# Substitutions in a minibinder against D-alanyl carrier protein

The target is the D-alanyl carrier protein of Lactobacillales.

Target sequence: MKEQIFDIIETVSGTDEFREDLDMDLFEEGILDSMRAIMLIVELEGAFDISLPPSEMDREDWNTANKIAARVQEKKDEN

Starting binder sequence: SDEEDEREYRRRVRFWRREERKAVRTLLRMAEEADEGDEEAIRLILRLAPTIVDYFVANLALERRKYLERRARRRRQ

Predicted complex (target, then binder):
């Protein structure tokens, strides 16, 4: 599951730089911006058949690859 | 102070509005490409547009909630 999530992040952002530090802040590092974050949400929802409502996600709650993976896992477990 | 909190809130709102304009500009550029009959571009736009709205509404609402909570906490002191 994590590998698929990281592949999606890489595809949406256009870089695998985050793989060097899964706790780097993707927004501060310029890997994600608002539009790429929106595309990421849509792609993750489709890939895992889950809901990732933006109202439940402060940017600080999902600003790293590890946090994104944890949120997807959490939502998948709720099914 | 209340004035500093309000200035920070307005600064955060301006940040999110700039981000929103960038996202809308990107969406409009995609729409121009879709005018050439690209059904995949059309389907992508239809999936993205609702999420764009939810994303910016949620972040602006969060900024307002944070501002109101800071103001309420100060009034209790």
């Amino acid at each position: 599951m994590k590998e698929q999530i990281f592949d999606i992040i890489e595809t949406v952002s256009g870089t695998d730089e985050f793989r060097e530090d899964l706790d780097m802040d993707l927004f501060e590092e310029g890997i994600l911006d608002s539009m790429r974050a929106i595309m990421l949400i849509v792609e993750l929802e489709g890939a895992f058949d889950i809901s990732l409502p933006p109202s439940e996600m402060d940017r600080e709650d999902w600003n790293t690859a590890n946090k994104i993976a944890a949120r997807v896992q959490e939502k998948k477990d709720e099914n | 102070s209340d004035e500093e909190d309000e200035r920070e809130y307005r600064r955060r709102v301006r940040f999110w509005r700039r981000e929103e304009r960038k996202a809308v500009r990107t969406l409009l550029r995609m729409a121009e490409e879709a005018d050439e009959g690209d059904e995949e571009a059309i389907r992508l736009i239809l999936r993205l547009a609702p999420t764009i709205v939810d994303y910016f509404v949620a972040n602006l609402a969060l900024e307002r909630r944070k501002y109101l909570e800071r103001r309420a906490r100060r009034r209790r002191q």

All structures and binding outcomes described here are computed predictions, not measurements.

## p.Asp54Glu

With p.Asp54Glu in the binder's second helix, predicted binding holds steady. Aspartate and glutamate both rest against target Pro54, so the extra methylene preserves the charge and the contact without adding a partner. The starting design remains the parent sequence, meaning the best design so far, on which each candidate is built.

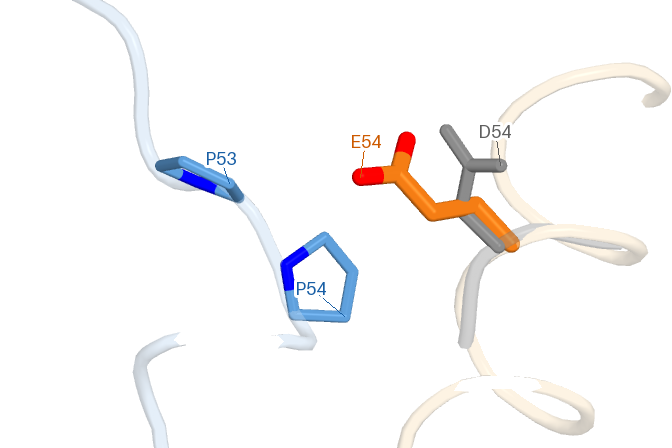
Binder p.Asp54Glu beside target Pro53 and Pro54, with the old side chain in gray, the new one in orange and target residues in blue. Here and below, any dashes link polar atoms that lie close in one sampled model; some don't hold up in repeat predictions, and the text doesn't count them.

## p.Arg47Glu

Computed against the parent sequence, p.Arg47Glu is negative for binding. Either side chain at this second-helix position lies against target Val42, so that contact does not explain the decline. One possibility is that the reversed charge is unwelcome near target Glu43. The binder keeps Arg47.

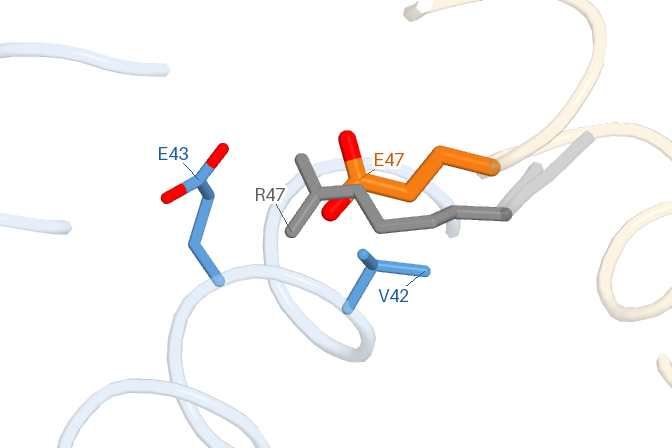
Binder p.Arg47Glu with target Val42 and Glu43.

## p.Phe56Gln

The complex bearing p.Phe56Gln is predicted to be far looser than that of the parent sequence. Phe56, on the binder's second helix, sets its ring against target Ser34 and Ile38, whereas the glutamine candidate cannot be placed reliably on the target. A flexible polar amide is presumably a poor cover for the hydrophobic isoleucine. The substitution is discarded.

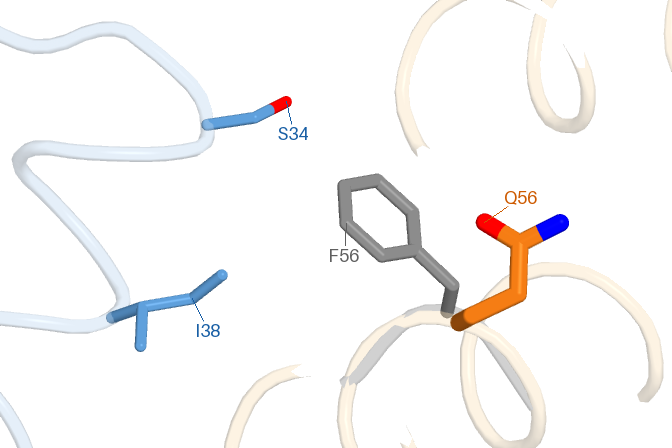
Binder p.Phe56Gln with target Ser34 and Ile38.

## p.Ala23Ile

The modelled binding of the p.Ala23Ile candidate parallels that of the parent sequence. Ala23, on the binder's first helix, only grazes target Met35, while the larger isoleucine packs against both Ser34 and Met35. However, binder Ile52 loses its contact with target Met35, binder Tyr55 with target Pro54, and binder Phe56 with target Ser34. Gains and losses appear to cancel, and the alanine stays.

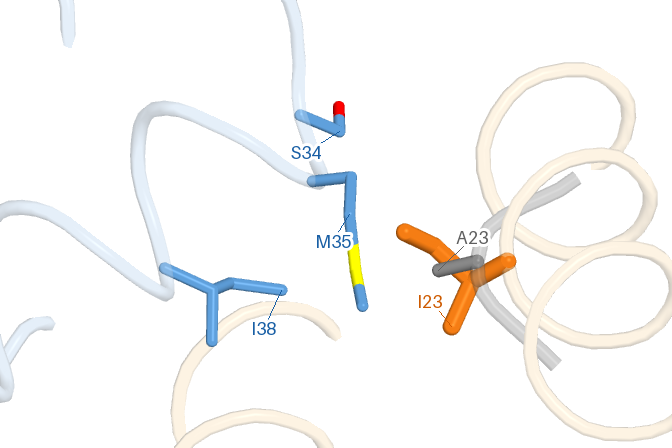
Binder p.Ala23Ile with target Ser34, Met35 and Ile38.

## p.Tyr55Ala

With p.Tyr55Ala in the binder, predicted binding worsens sharply. The tyrosine reaches from the second helix across target Ser34, Ala37, Ile38 and Pro54, and forms a hydrogen bond to target Arg59. Alanine offers neither ring nor hydroxyl, which probably explains why no dependable bound arrangement emerges. The parent sequence is unchanged.

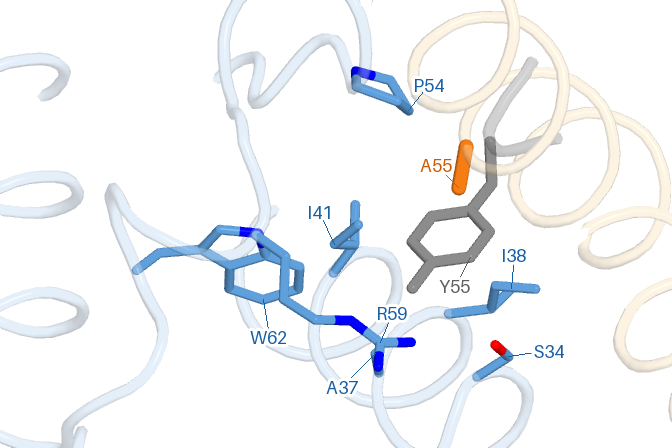
Binder p.Tyr55Ala, overlaid on the parent sequence's pose, among target residues including Ser34, Ala37, Ile38, Pro54 and Arg59.

## p.Tyr55Leu

Relative to the parent sequence, the computed effect of p.Tyr55Leu on binding is strongly negative. Leucine retains more hydrophobic bulk than alanine, yet this candidate's position on the target is also uncertain. Hydrophobicity alone thus seems insufficient without the tyrosine's reach, its flat ring or its hydrogen bond to target Arg59. The tyrosine is retained.

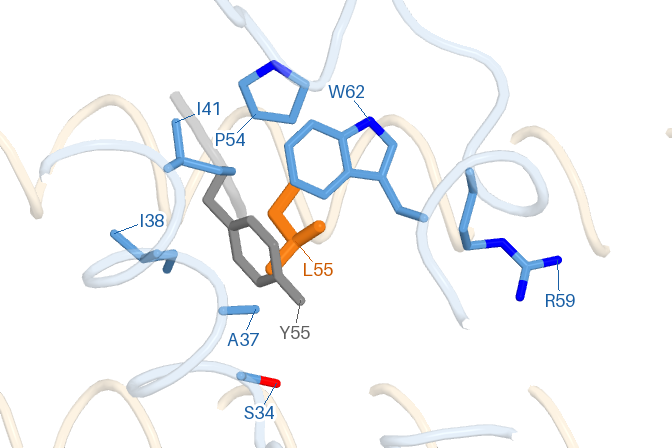
Binder p.Tyr55Leu among target residues including Ser34, Ala37, Ile38, Pro54 and Arg59.

## p.Phe15Met

The complex bearing p.Phe15Met is expected to be about as tight as that of the parent sequence. Both side chains make only marginal contact with target Arg59 from the first helix, suggesting a peripheral position. Binder Glu19 gains a salt bridge to the same arginine, but without a clear overall benefit, and the substitution is not carried forward.

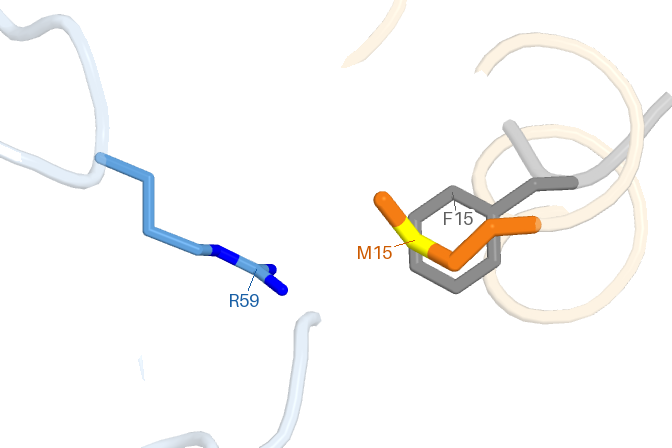
Binder p.Phe15Met with target Arg59.

## p.Leu48Arg

In predicted binding, the p.Leu48Arg candidate falls far short of the parent sequence. Leu48, on the binder's second helix, sits against target Met39 and Val42; with arginine there, no trustworthy complex is obtained. Burying a long, charged side chain on this nonpolar surface is likely to be costly. The leucine stays.

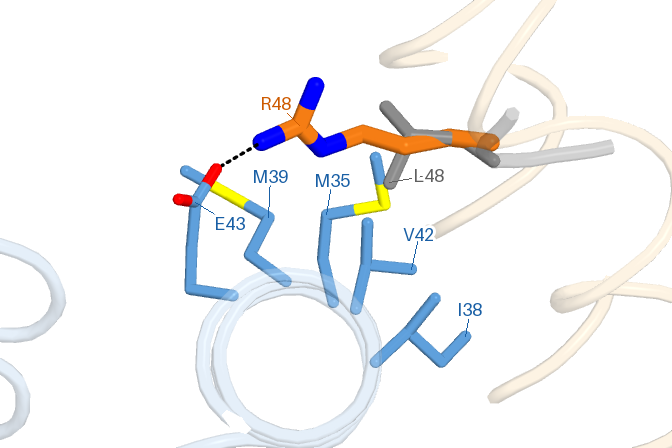
Binder p.Leu48Arg with target Met35, Ile38, Met39, Val42 and Glu43.

## p.Arg47Phe

With p.Arg47Phe in the binder, modelled binding worsens. Arginine packs against target Val42, which the phenylalanine ring merely brushes. Since glutamate also fares worse here, the position may benefit from a long, flexible, positively charged side chain near target Glu43, although no salt bridge is identified. The arginine is again kept.

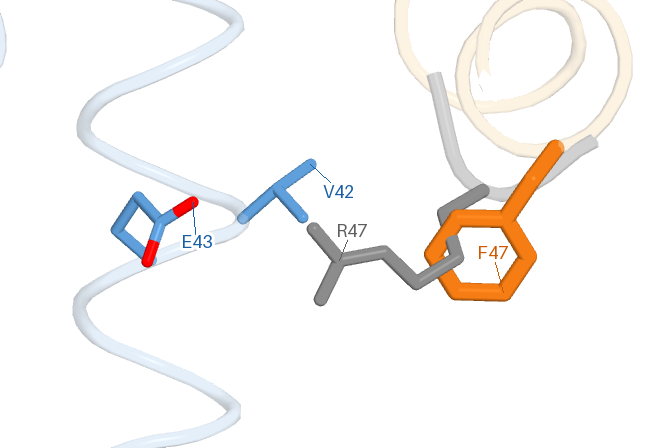
Binder p.Arg47Phe with target Val42 and Glu43.

## p.Ile52Ala

Computed against the parent sequence, p.Ile52Ala is positive for binding. Ile52, on the binder's second helix, contacts target Met35 and Ile38, and alanine keeps only the latter. Elsewhere, however, binder Leu27 now meets target Met35, and binder Leu48 extends its packing to target Met35 and Ile38. Removing a bulky, β-branched side chain plausibly lets the neighbouring leucines settle onto the target helix. This candidate becomes the parent sequence.

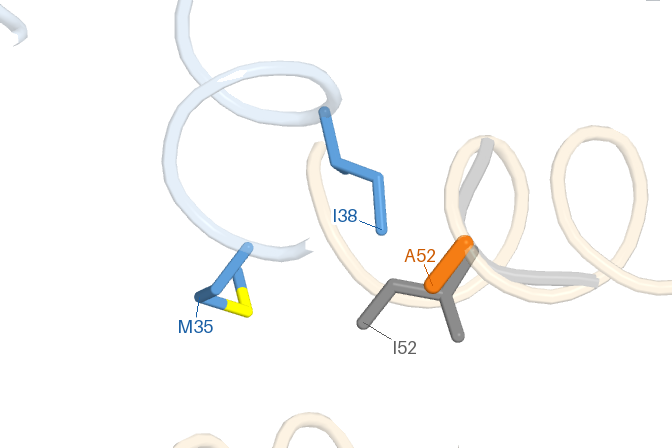
Binder p.Ile52Ala with target Met35 and Ile38.

## p.Leu48Pro

The complex bearing p.Leu48Pro is predicted to be much looser than that of the new parent sequence. Binder Leu48 by now spans target Met35, Ile38, Met39 and Val42, whereas the proline candidate has no well-defined binding mode. Proline lacks both leucine's reach and a backbone amide hydrogen, so it may distort the second helix as well as forfeit the packing. It is not adopted.

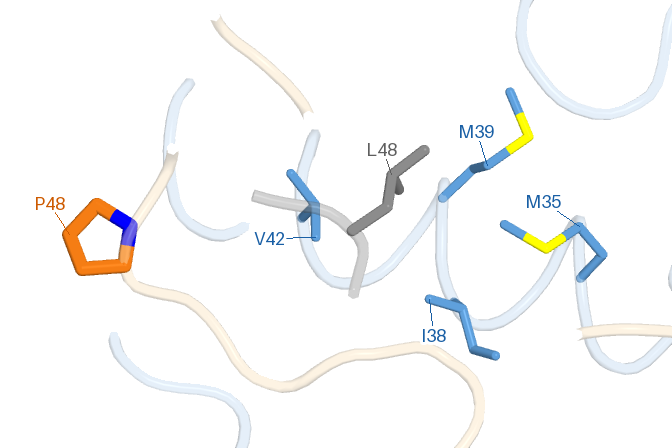
Binder p.Leu48Pro, overlaid on the parent sequence's pose, with target Met35, Ile38, Met39 and Val42.

## p.Leu44Tyr

In predicted binding, the p.Leu44Tyr candidate outperforms the parent sequence. Leu44, on the binder's second helix, scarcely reaches target Glu43, while tyrosine forms a hydrogen bond with it. The gain probably arises because the longer side chain presents a hydroxyl to a carboxylate that leucine cannot engage. The parent sequence now carries p.Leu44Tyr/p.Ile52Ala.

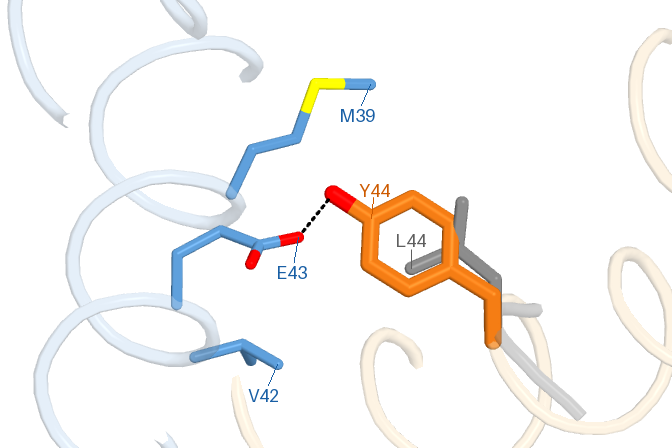
Binder p.Leu44Tyr with target Met39, Val42 and Glu43.

## p.Leu62Ile

With p.Leu62Ile in the binder, computed binding stays level. In the current parent sequence, this second-helix leucine only skims target Pro54, Ser55 and Asp58. Isoleucine packs against the aspartate, but a hydrocarbon presumably gains little from a charged partner. The parent sequence stands.

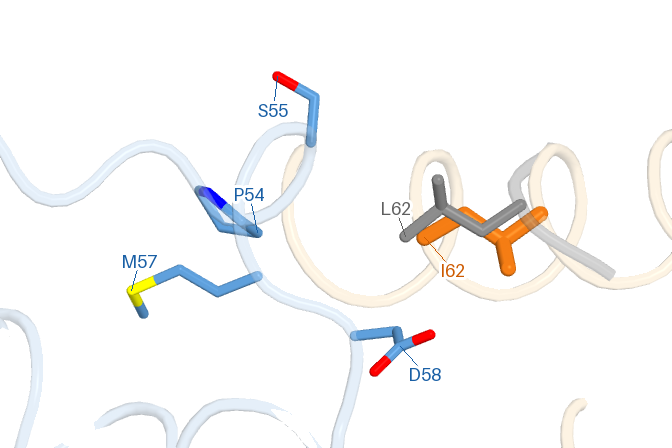
Binder p.Leu62Ile with target Pro54, Ser55, Met57 and Asp58.

## p.Leu62Lys

Compared with the parent sequence, the computed outcome of p.Leu62Lys is flat for binding. In place of leucine's glancing contacts, lysine forms hydrogen bonds to the backbone of target Pro54 and Met57, lies against target Ser55 and Asp58, and makes a salt bridge with that aspartate. Binder Lys66 meanwhile loses its own salt bridge to target Asp58. One lysine seems largely to replace the other, and the substitution is set aside.

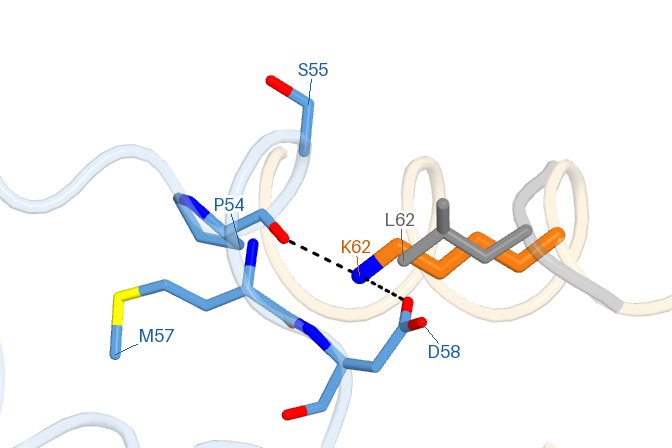
Binder p.Leu62Lys with target Pro54, Ser55, Met57 and Asp58.

## p.Glu19Asn

The complex bearing p.Glu19Asn is expected to be looser than that of the parent sequence. Glu19, on the binder's first helix, packs against and hydrogen-bonds to target Ser34, and at this stage also forms a salt bridge with target Arg59. The shorter, neutral asparagine preserves the serine contacts but loses the salt bridge, which is the likeliest cause of the decline. The glutamate is retained.

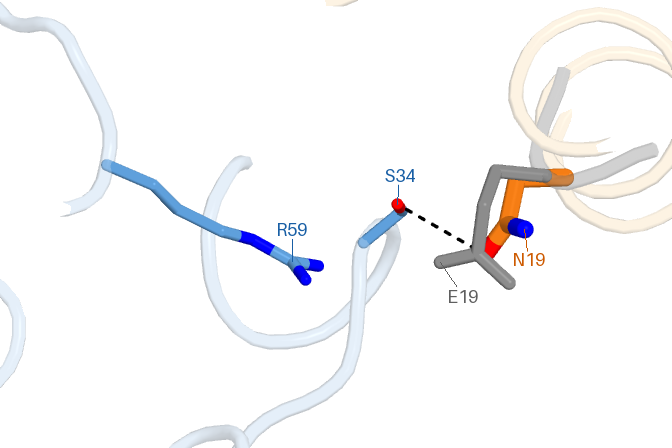
Binder p.Glu19Asn with target Ser34 and Arg59.

## p.Tyr55Glu

The modelled binding of the p.Tyr55Glu candidate lags far behind that of the parent sequence. Glutamate could in principle pair with target Arg59, the tyrosine's hydrogen-bond partner, but no reliable placement results. Together with the alanine and leucine candidates, this suggests that the surface around target Ala37, Ile38 and Pro54 suits a large aromatic residue, though the roles of ring and hydroxyl are not separated. The tyrosine stays.

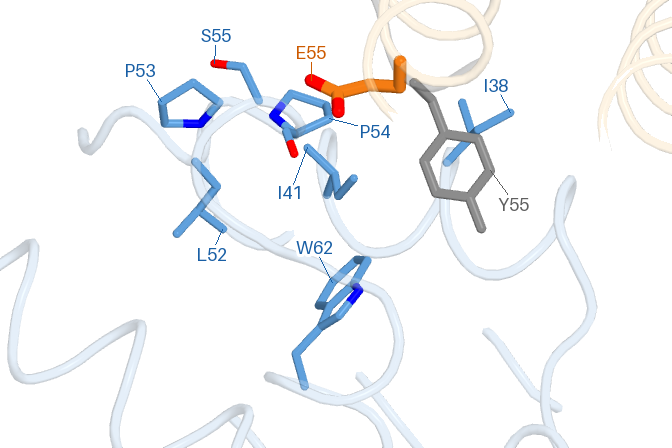
Binder p.Tyr55Glu, overlaid on the parent sequence's pose, among target residues including Ile38, Ile41, Pro54 and Trp62.

## p.Leu48Ala

With p.Leu48Ala in the binder, predicted binding worsens greatly. Where leucine covers target Met35, Ile38, Met39 and Val42, alanine keeps only faint contact with Ile38 and Val42. The hydrogen bond from binder Tyr44 to target Glu43 also disappears. Truncation, favorable at binder position 52, here appears to leave the hydrophobic centre underfilled, and the candidate is dropped.

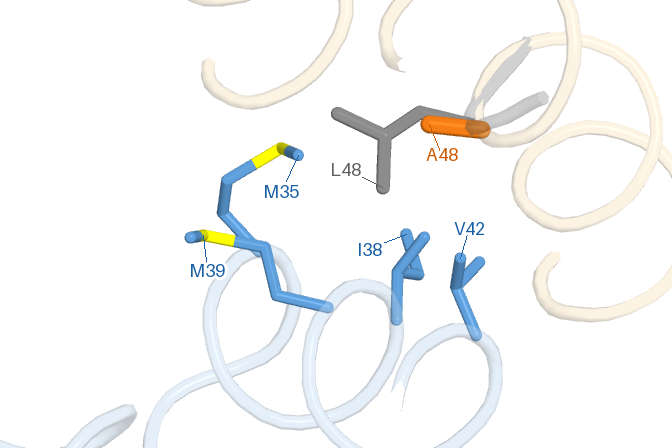
Binder p.Leu48Ala with target Met35, Ile38, Met39 and Val42.

## p.Leu48Phe

Computed against the parent sequence, p.Leu48Phe is strongly negative for binding. The ring still meets target Met35, Ile38 and Met39 but loses Val42, while binder Ala23 gains contact with target Met35. These modest shifts do not fully explain so large a decline. Given the results with arginine, proline and alanine, the site probably depends on leucine's particular size and shape. The parent sequence is kept.

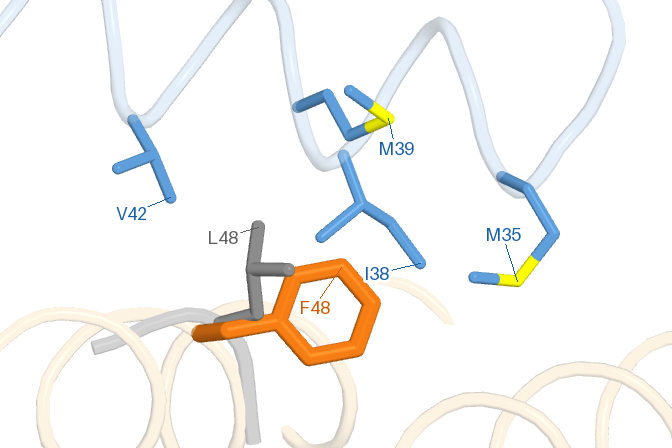
Binder p.Leu48Phe with target Met35, Ile38, Met39 and Val42.

## p.Phe56Leu

The complex bearing p.Phe56Leu is predicted to be looser than that of the parent sequence. Phenylalanine rests on target Ser34 and Ile38, whereas leucine makes no consistent contact with the target. The penalty is milder than for glutamine in the earlier background, suggesting that nonpolar character helps but the ring's reach also matters. The phenylalanine is retained.

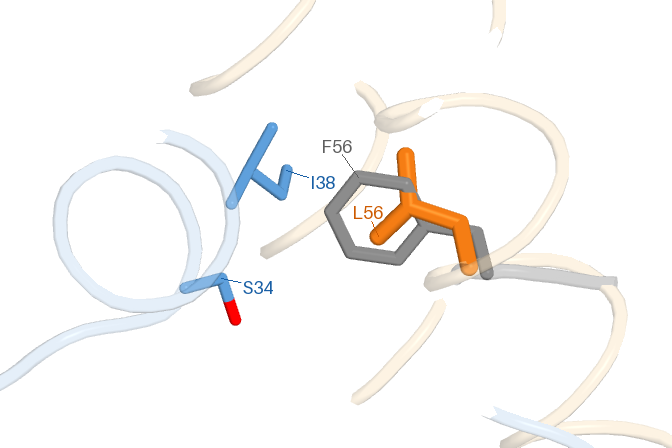
Binder p.Phe56Leu with target Ser34 and Ile38.

## The p.Leu44Tyr/p.Ile52Ala design

The best design overall carries p.Leu44Tyr/p.Ile52Ala. It is predicted to bind far better than the starting design, and its interface is modelled with confidence.

Final binder sequence: SDEEDEREYRRRVRFWRREERKAVRTLLRMAEEADEGDEEAIRYILRLAPTAVDYFVANLALERRKYLERRARRRRQ

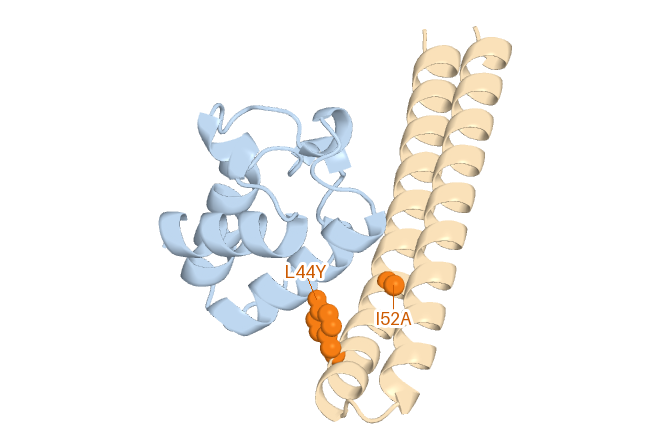
The whole final complex, with the target in pale blue, the binder in pale orange and the substituted binder side chains, Tyr44 and Ala52, as orange spheres.

## What the predictions favor against this target

The predictions favor a binder helix fitted closely to the hydrophobic face formed by target Met35, Ile38, Met39 and Val42. Binder Leu48, Tyr55 and Phe56 carry this interface. Position 48 is best served by a medium-sized, branched aliphatic side chain, position 55 by an aromatic ring that can also hydrogen-bond to target Arg59, and position 56 by a nonpolar ring reaching target Ser34 and Ile38. Among them, binder position 52 does better with alanine than with isoleucine, apparently by leaving its neighbours room to pack. Binder Trp16, Thr26, Leu27, Thr51, Ala58 and Lys66 also contact the target, but their preferences are untested.

Around this core, the predictions favor matched polar groups: a tyrosine at binder position 44 donating a hydrogen bond to target Glu43, a glutamate at position 19 pairing with target Arg59, and an arginine at position 47 lying against target Val42. They argue against shrinking, enlarging or charging binder Leu48, or replacing it with proline, and against removing the rings at binder positions 55 and 56 or the existing charges at 19 and 47. The substitutions examined at binder positions 15, 23, 54 and 62 leave predicted binding about level, and those at 23 and 62 suggest that a new contact is worth little when it displaces an existing one.